The target is small ribosomal subunit protein bS6, from unclassified Candidatus Omnitrophota.

Target sequence: MRNYEGTFIINADLSTEITKGVVTQIQELITKNGGRVDRIQEWGKKRLAYKINKRQEGNYVIMNFQMESSQSKKLDQGLKLNDNLMRFLLVNKDAL

Starting antibody Fv, numbered sequentially along each chain: VH: EVQLVQSGAEVKKPGSSVKVSCKASGGSLEKSRVSWVRQAPGQGLEWMGGILSALGFINYAQKFQGRVTITADESTSTAYMELSSLRSEDTAVYYCARTAGSLTGFFGSWGQGTLVTVSS VL: NFMLTQPHSVSESPGKTVTISCTRSSGNADSYDVYWYQQRPGSAPTTVIYRNDKRPSGVPDRFSGSIDSSSNSASLTISGLKTEDEADYYCQSYVGEGKDLVFGGGTKLTVL

This is the structural model for those sequences.
């Protein structure tokens, strides 16, 4: 198990209810891939440095989780299928 | 093994602006948080702000909000810091630094520093 | 305002052990990771400790880091001091939702 930091930018136009659903979907995908989520931080809407998908804001969620590094590619692929994620970045904090 | 090379020293007058560049070689800046840190003569390190271009993430230290603009050009692997309305107190060495892989990684690469002198 | 407080200077003889403290201004726990940087005169800083107690590749094991939750502080310990360890040392944390960087004021280590 390795320590990961995931930063997820969710479409800022979504309702609070749908946004929480997206957060839950991300958590479930992590656990489906054998991971365990340690912490979730919802930073809310932030102005972006530049437009993404014609939007000037994104809804930022940070997750700290543990997972086998062999599973990170499957997690990445699954996250790319979520149309409500504008961007994301997965970082293995132990691979330094 | 990403190396950061900054633009050369500058002498500026009060009220003007300076734009310092930070070019990566041996890798990309896109998925790294690039921070700008300055150090006045005989003083400590002071964070100014940072950008993680792949996430569109940008933030600035409160002290510099409104005077600093940080940007990145992915096609040239170059980050920029522009500081406006310069004062003599802005005389410092300006560093760019790259966080290894995350918002909260350690600085794995530092630029060589750019001396900006503000004098009349 | 979150602040990191360091002693202005410390000194110790070659071969001995020195500890540099880094105290947080708010008493809110051990939730903040601490990073340590070494800066020799005329050079850019380099990282010697990350995430409280970890060493980047190439940093000697005589450098160690620790956290004391009861005093809300972190420490950098350098054992077997060498003259080459004479430098300025800075602690740093990430704070708040934006993960702003906060540096300590720096400590000048003199090896006599």
């Amino acid at each position: 198990m390795r320590n990961y930091e995931g930063t997820f930018i969710i479409n800022a136009d979504l309702s609070t209810e749908i946004t929480k659903g997206v957060v839950t979907q991300i958590q479930e995908l992590i656990t489906k891939n054998g991971g365990r989520v340690d912490r979730i931080q919802e930073w809310g809407k932030k102005r972006l440095a530049y437009k993404i998908n014609k939007r000037q804001e994104g809804n930022y969620v940070i997750m700290n989780f543990q997972m086998e590094s062999s599973q990170s590619k499957k997690l990445d692929q699954g996250l790319k299928l979520n149309d409500n994620l504008m961007r994301f970045l997965l970082v293995n904090k132990d691979a330094l | 093994e990403v190396q950061l090379v900054q633009s050369g020293a500058e002498v500026k007058k009060p009220g003007s602006s300076v734009k310092v560049s930070c070019k990566a070689s041996g890798g990309s800046l896109e998925k790294s948080r690039v921070s700008w840190v300055r150090q006045a003569p005989g003083q400590g390190l002071e964070w100014m702000g940072g950008i993680l271009s792949a996430l569109g993430f940008i933030n600035y230290a409160q002290k510099f909000q409104g005077r600093v603009t940080i940007t990145a050009d992915e096609s040239t692997s170059t980050a920029y810091m522009e500081l406006s309305s310069l004062r003599s107190e802005d005389t410092a060495v300006y560093y760019c630094a790259r966080t290894a892989g995350s918002l909260t990684g350690f600085f794995g690469s530092w630029g060589q520093g750019t001396l900006v002198t503000v004098s009349s | 305002n979150f602040m990191l407080t360091q002693p202005h200077s410390v000194s110790e003889s070659p071969g001995k052990t020195v500890t540099i403290s880094c105290t947080r201004s708010s008493g809110n726990a051990d939730s903040y990771d601490v990073y340590w940087y070494q800066q020799r005169p005329g050079s850019a800083p380099t990282t010697v400790i990350y995430r409280n107690d970890k060493r980047p590749s190439g940093v000697p094991d005589r450098f160690s880091g620790s956290i004391d939750s009861s005093s809300n502080s972190a420490s950098l310990t350098i054992s077997g001091l060498k003259t080459e360890d004479e430098a300025d040392y800075y602690c740093q944390s990430y704070v708040g939702e934006g993960k702003d960087l906060v540096f300590g004021g720096g400590t000048k280590l003199t090896v006599l």

The structures and binding effects described here, however plausible, are computed predictions rather than measurements.

## Design 1: heavy K31W/G56Y, light K99M

The starting antibody is our first template. Heavy K31 rests on target L89, heavy G56 shares a backbone hydrogen bond with target A49, and light K99 lies against target W43. The variant's predicted grip is looser than before.

Heavy Y56 adds contacts with target L48, Y50, I52 and R87, while the other two positions keep their partners. These contacts don't explain the loss.

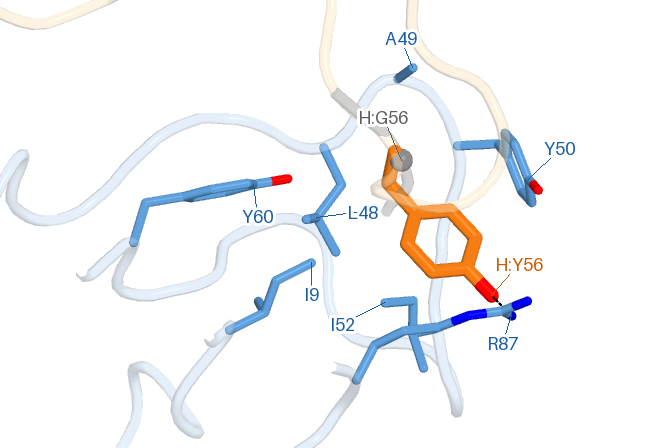
Heavy G56Y, old residue in gray and new in orange, with target L48, A49, Y50, I52 and R87 in blue. Each close-up shows one of several predicted models, with close polar atoms joined by dashes; the text counts only contacts that most of the models share.

## Design 2: heavy F106I

Heavy F106 only grazes target L96. Set against the template, the variant shows a predicted loss in affinity.

The isoleucine makes no lasting contact. Heavy L103 loses its backbone hydrogen bond to target E5, though heavy G56 gains one to target Y50. The ring may help shape CDR-H3.

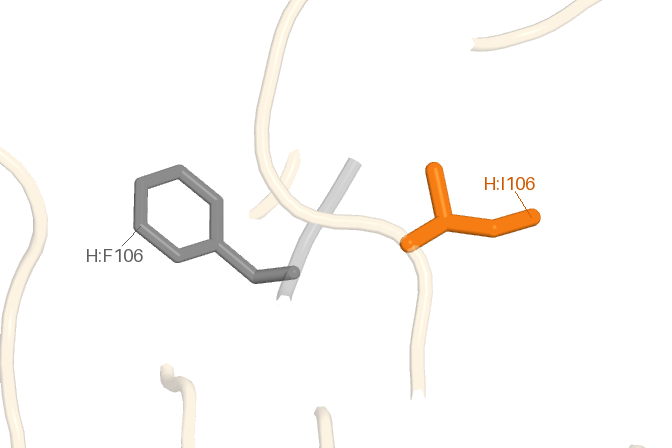
Heavy F106I, with the old binder laid onto the new pose and no target residue close enough to draw.

## Design 3: heavy S102A/T104P, light E97S

Heavy S102 touches target V91, heavy T104 skims target E5 and K93, and light E97 meets target W43. Bottom line: predicted binding is about the same, and the template stays.

The pose shifts, with all three new residues against target W43 and heavy A102's backbone bonding to target E5. One arrangement seems to replace another of similar worth.

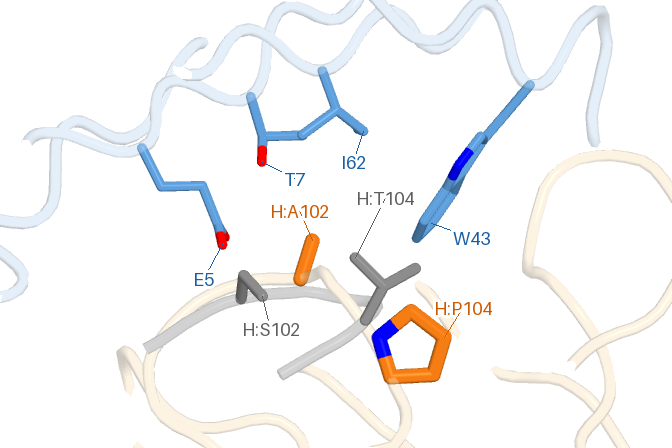
Heavy S102A/T104P near target E5, T7 and W43, with the old binder laid onto the new pose.

## Design 4: heavy L55N

Heavy L55 nestles among target T7, I9, F88 and L89, its backbone bonded to target Y60. Upon this change, the complex is predicted to form far less readily.

Asparagine keeps that bond and touches target I9 and R87, but loses the other three partners. A polar amide probably cannot replace leucine on this largely hydrophobic strand surface.

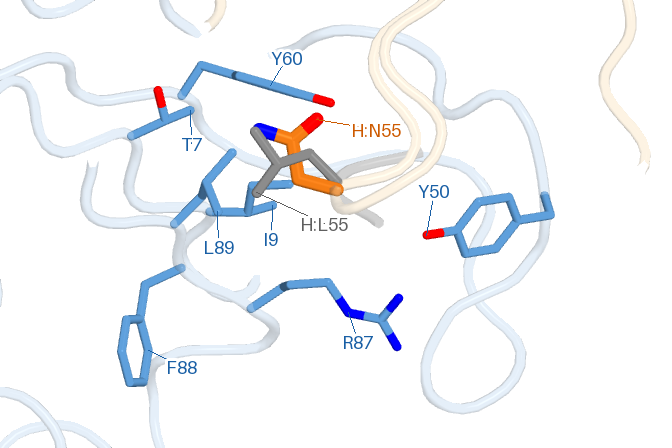
Heavy L55N among target T7, I9, R87, F88 and L89.

## Design 5: heavy A54F

Heavy A54 offers just a backbone hydrogen bond to target R87. Assuming the binder acquires phenylalanine here, the complex is expected to be more stable. This becomes the template.

Heavy F54 keeps the bond, adds another to target Y50, and leans on target R87. Arginine's long, flat-ended side chain suits an aromatic neighbor, which likely helps.

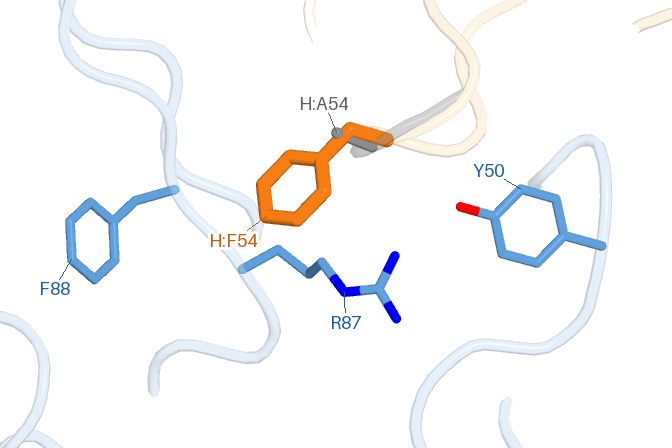
Heavy A54F beside target Y50, R87 and F88.

## Design 6: heavy F54E

Glutamate replaces the ring lying against target R87. The variant's modelled grip is looser than the template's.

Only the backbone bond to target R87 survives, and no salt bridge forms. Covering this arginine apparently matters more than offering it an opposite charge.

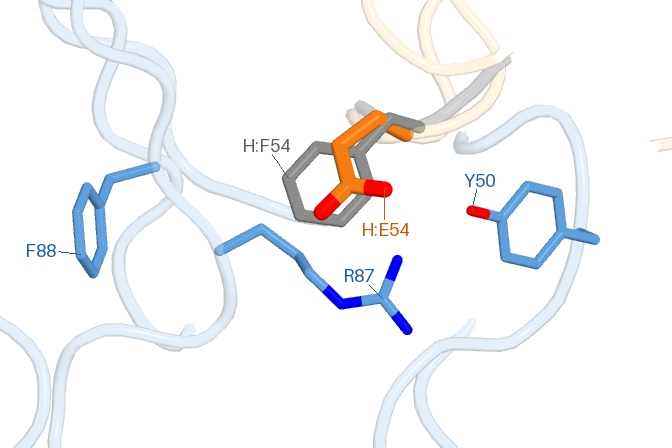
Heavy F54E beside target Y50, R87 and F88.

## Design 7: heavy G56V/G101Y, light E97D

Heavy G56 bonds to target A49, heavy G101 brushes target L89 and V91, and light E97 touches target W43 and pairs with target K46. For this variant, the prediction is a loss in affinity.

Heavy V56 settles against the target's L48–I52 loop, heavy Y101 reaches target V91, and light D97's backbone bonds to target Q41 and W43. However, the salt bridge to target K46 and heavy F54's bond to target Y50 disappear, perhaps outweighing the additions.

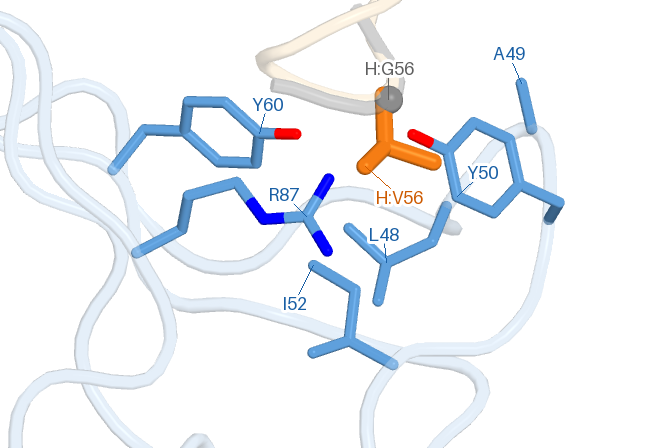
Heavy G56V with target L48, A49, Y50 and I52.

## Design 8: heavy A100E/F106T, light K99E

Heavy A100 grazes target V91 and L96, and heavy F106 rests on the latter. Light K99 contacts target Q41 and W43, near the like-charged target R39. The bottom line is essentially unaffected predicted binding, so the template stands.

The heavy positions' contacts hardly change. Light E99 gains a salt bridge to target K46 as light E97 loses its own, plausibly an even trade.

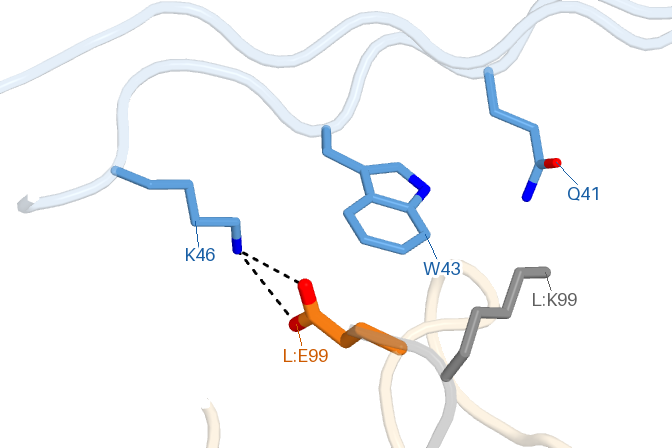
Light K99E with target Q41, W43 and K46.

## Design 9: heavy F54S/G56Y/L103Y

Heavy F54 covers target R87, heavy G56 bonds to target A49, and heavy L103 touches target W43 while its backbone bonds to target E5. With these changes, the modelled complex forms far less readily.

Heavy Y56 again spreads over the target loop, and heavy Y103 meets target W43 and I62. Losing the phenylalanine's packing and the bonds to target Y50 and E5 likely hurts, though the changes can't be separated.

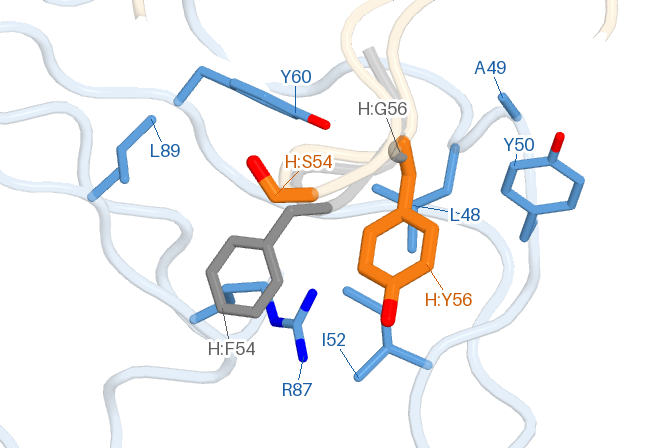
Heavy F54S/G56Y near target L48, Y50, I52 and R87.

## Design 10: heavy L52P/F57Y/S102K

Heavy L52 sits on target L89, heavy F57 lies against target W43 and Y60, and heavy S102 hydrogen-bonds to target E5. If the binder takes all three changes, the complex is expected to be far less stable.

No reliable pose emerges, so the cause is uncertain. Proline might distort CDR-H2, or lysine might crowd the interface.

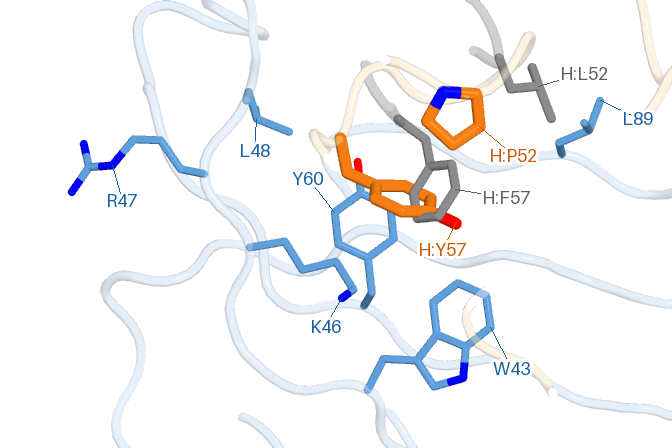
Heavy L52P/F57Y with target W43, Y60 and L89.

## Design 11: heavy G56Y

Heavy G56, the backbone partner of target A49, now changes alone. The predicted grip is about as tight as before, and the template is retained.

Tyrosine touches target L48, Y50 and I52 and bonds to target Y60 and R87, while heavy F54 loses its bond to target Y50. More contact need not mean more affinity. The losses in designs 1 and 9 probably owe more to the accompanying changes.

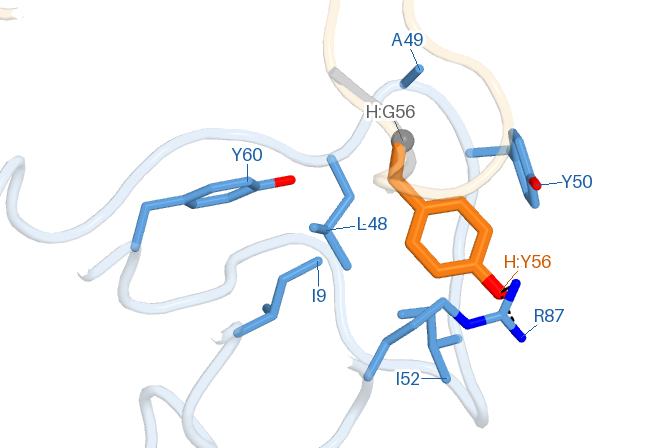
Heavy G56Y with target L48, Y50, I52, Y60 and R87.

## Design 12: heavy L55K/G105Y, light R51K

Heavy L55 occupies the patch around target I9 and F88, heavy G105 has no regular partner, and light R51 pairs with target D94 near target K93. Compared with the template, this variant shows a large predicted loss in affinity.

Its placement on the target is too uncertain to read. Putting a charge on the hydrophobic patch is a plausible cause, consistent with design 4 but not isolated here.

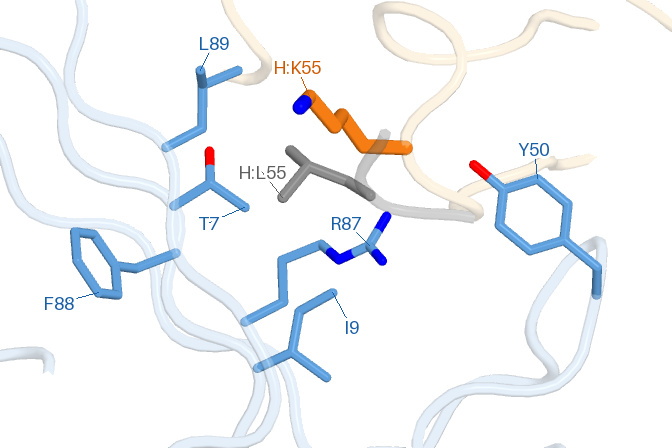
Heavy L55K with target T7, I9, F88 and L89.

## Design 13: heavy S53Q/G56A, light Y32E

Heavy S53 and G56 make backbone bonds to target Y50 and A49, respectively, while light Y32 has no lasting contact. Bottom line: improved predicted binding, and a new template.

Both bonds persist. Heavy Q53 now lies against target Y50, heavy A56 tucks against target L48, Y50 and I52, and light E32 forms a salt bridge with target R39. Snug packing, the charge pair or both may be responsible.

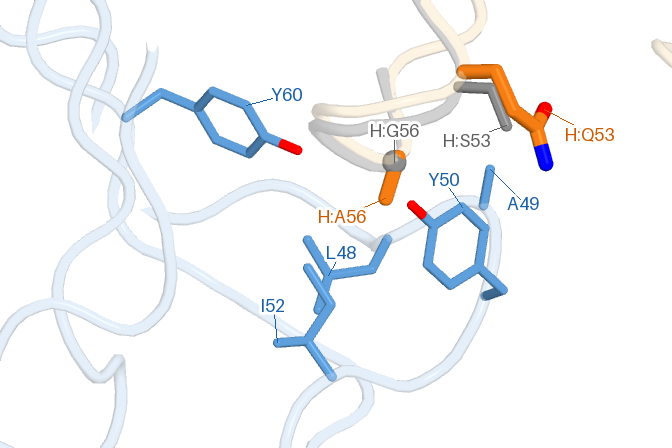
Heavy S53Q/G56A with target L48, A49, Y50 and I52.

## Design 14: heavy A100G/L103D, light G98A

Heavy L103 contacts target W43 and I62 and bonds to target E5. Heavy A100 and light G98 merely skim target L96 and W43, respectively. Upon these changes, the complex is predicted to form less readily.

Heavy D103 keeps the backbone bond but gives up the hydrophobic contacts and puts a negative charge beside target E5. That mismatch seems the likeliest contributor.

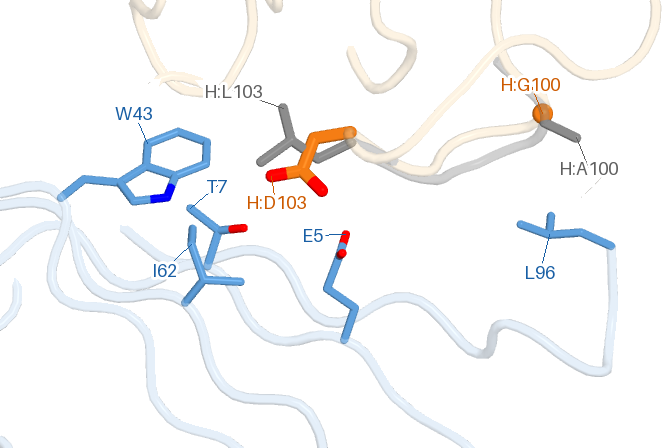
Heavy A100G/L103D with target E5, W43, I62 and L96.

## Design 15: heavy R33F/L103V, light Y94L

Heavy L103, on target W43 and I62, changes alongside two residues with no persistent target contact. Assuming the binder acquires all three changes, the modelled complex is about as stable as before. The template stays.

Heavy V103 retains target W43 and the bond to target E5, and the other two remain unengaged. A smaller hydrophobic side chain appears sufficient.

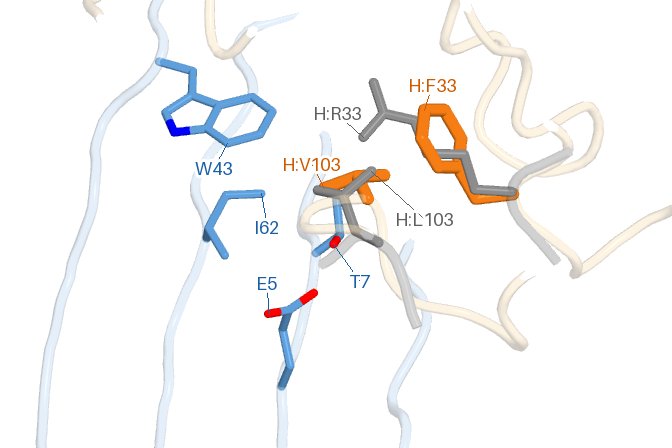
Heavy R33F/L103V with target E5, W43 and I62.

## Design 16: heavy F57L/S102A, light V95D

Heavy F57 touches target W43 and Y60, heavy S102 contacts target E5 and V91, and light V95 has no regular partner. The variant's computed grip is tighter, making it the template.

Heavy L57 keeps both partners and adds target K46. Heavy A102 meets target W43 and bonds to target E5 through its backbone. Light D95 stays unengaged, while light D33 gains a salt bridge to target K93. A closer fit around the tryptophan may explain the combined gain.

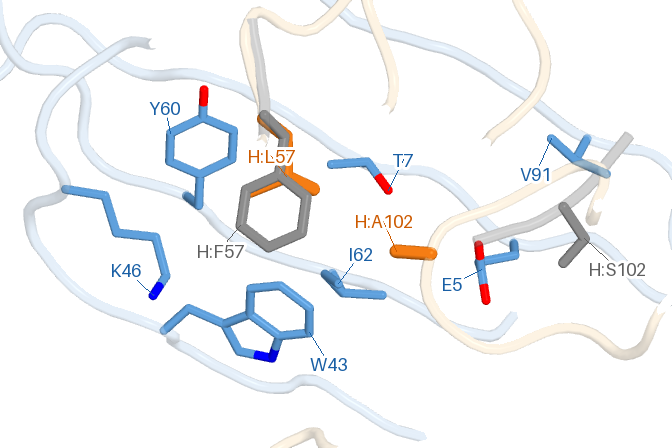
Heavy F57L/S102A with target E5, W43, K46 and Y60.

## Design 17: light Y50D/R51Y/K54R

Light R51 touches target N3 and the like-charged K93, and pairs with target D94. Light Y50 and K54 only brush that target loop. Weighed against the template, the variant shows about the same predicted affinity and is not carried forward.

Light Y51 hydrogen-bonds to target N3 and D94, light R54 bonds to target D94's backbone, and light D50 stays peripheral. New bonds and reduced repulsion may offset the lost salt bridge.

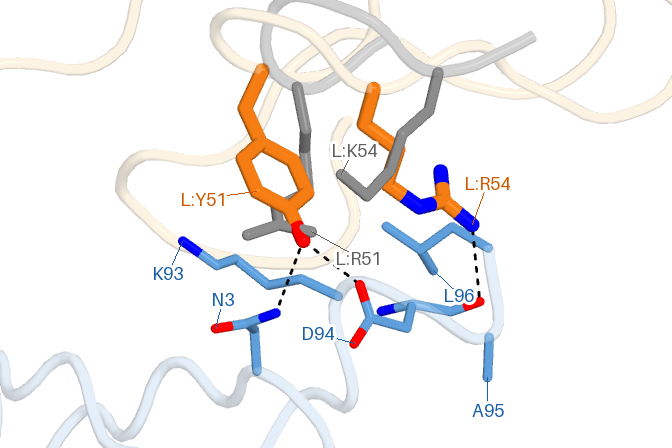
Light R51Y/K54R with target N3, K93 and D94.

## What the predictions favor

Design 16 is the overall best, predicted to bind far better than the start. It carries heavy S53Q/A54F/G56A/F57L/S102A and light Y32E/V95D.

Final sequence: VH: EVQLVQSGAEVKKPGSSVKVSCKASGGSLEKSRVSWVRQAPGQGLEWMGGILQFLALINYAQKFQGRVTITADESTSTAYMELSSLRSEDTAVYYCARTAGALTGFFGSWGQGTLVTVSS VL: NFMLTQPHSVSESPGKTVTISCTRSSGNADSEDVYWYQQRPGSAPTTVIYRNDKRPSGVPDRFSGSIDSSSNSASLTISGLKTEDEADYYCQSYDGEGKDLVFGGGTKLTVL

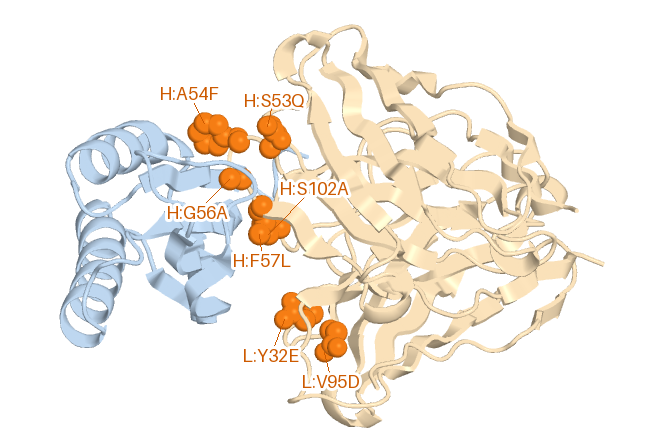
The final complex, target in pale blue and binder in pale orange, with side chains that differ from the start as orange spheres.

The clearest preferences lie in CDR-H2: hydrophobic leucine at heavy 55 for target T7, I9, F88 and L89, and an aromatic ring at heavy 54 for target R87. At heavy 56, alanine is enough to reach the target loop, and larger residues show no predicted advantage.

Grouped changes suggest modest nonpolar side chains at heavy 57, 102 and 103 around target W43, with CDR-H3's backbone bonded to target E5. Acidic residues at light 32 and 33 complement target R39 and K93.

The predictions argue against polar or charged residues at heavy 54 and 55, isoleucine in place of heavy F106 and, less certainly, an acid at heavy 103.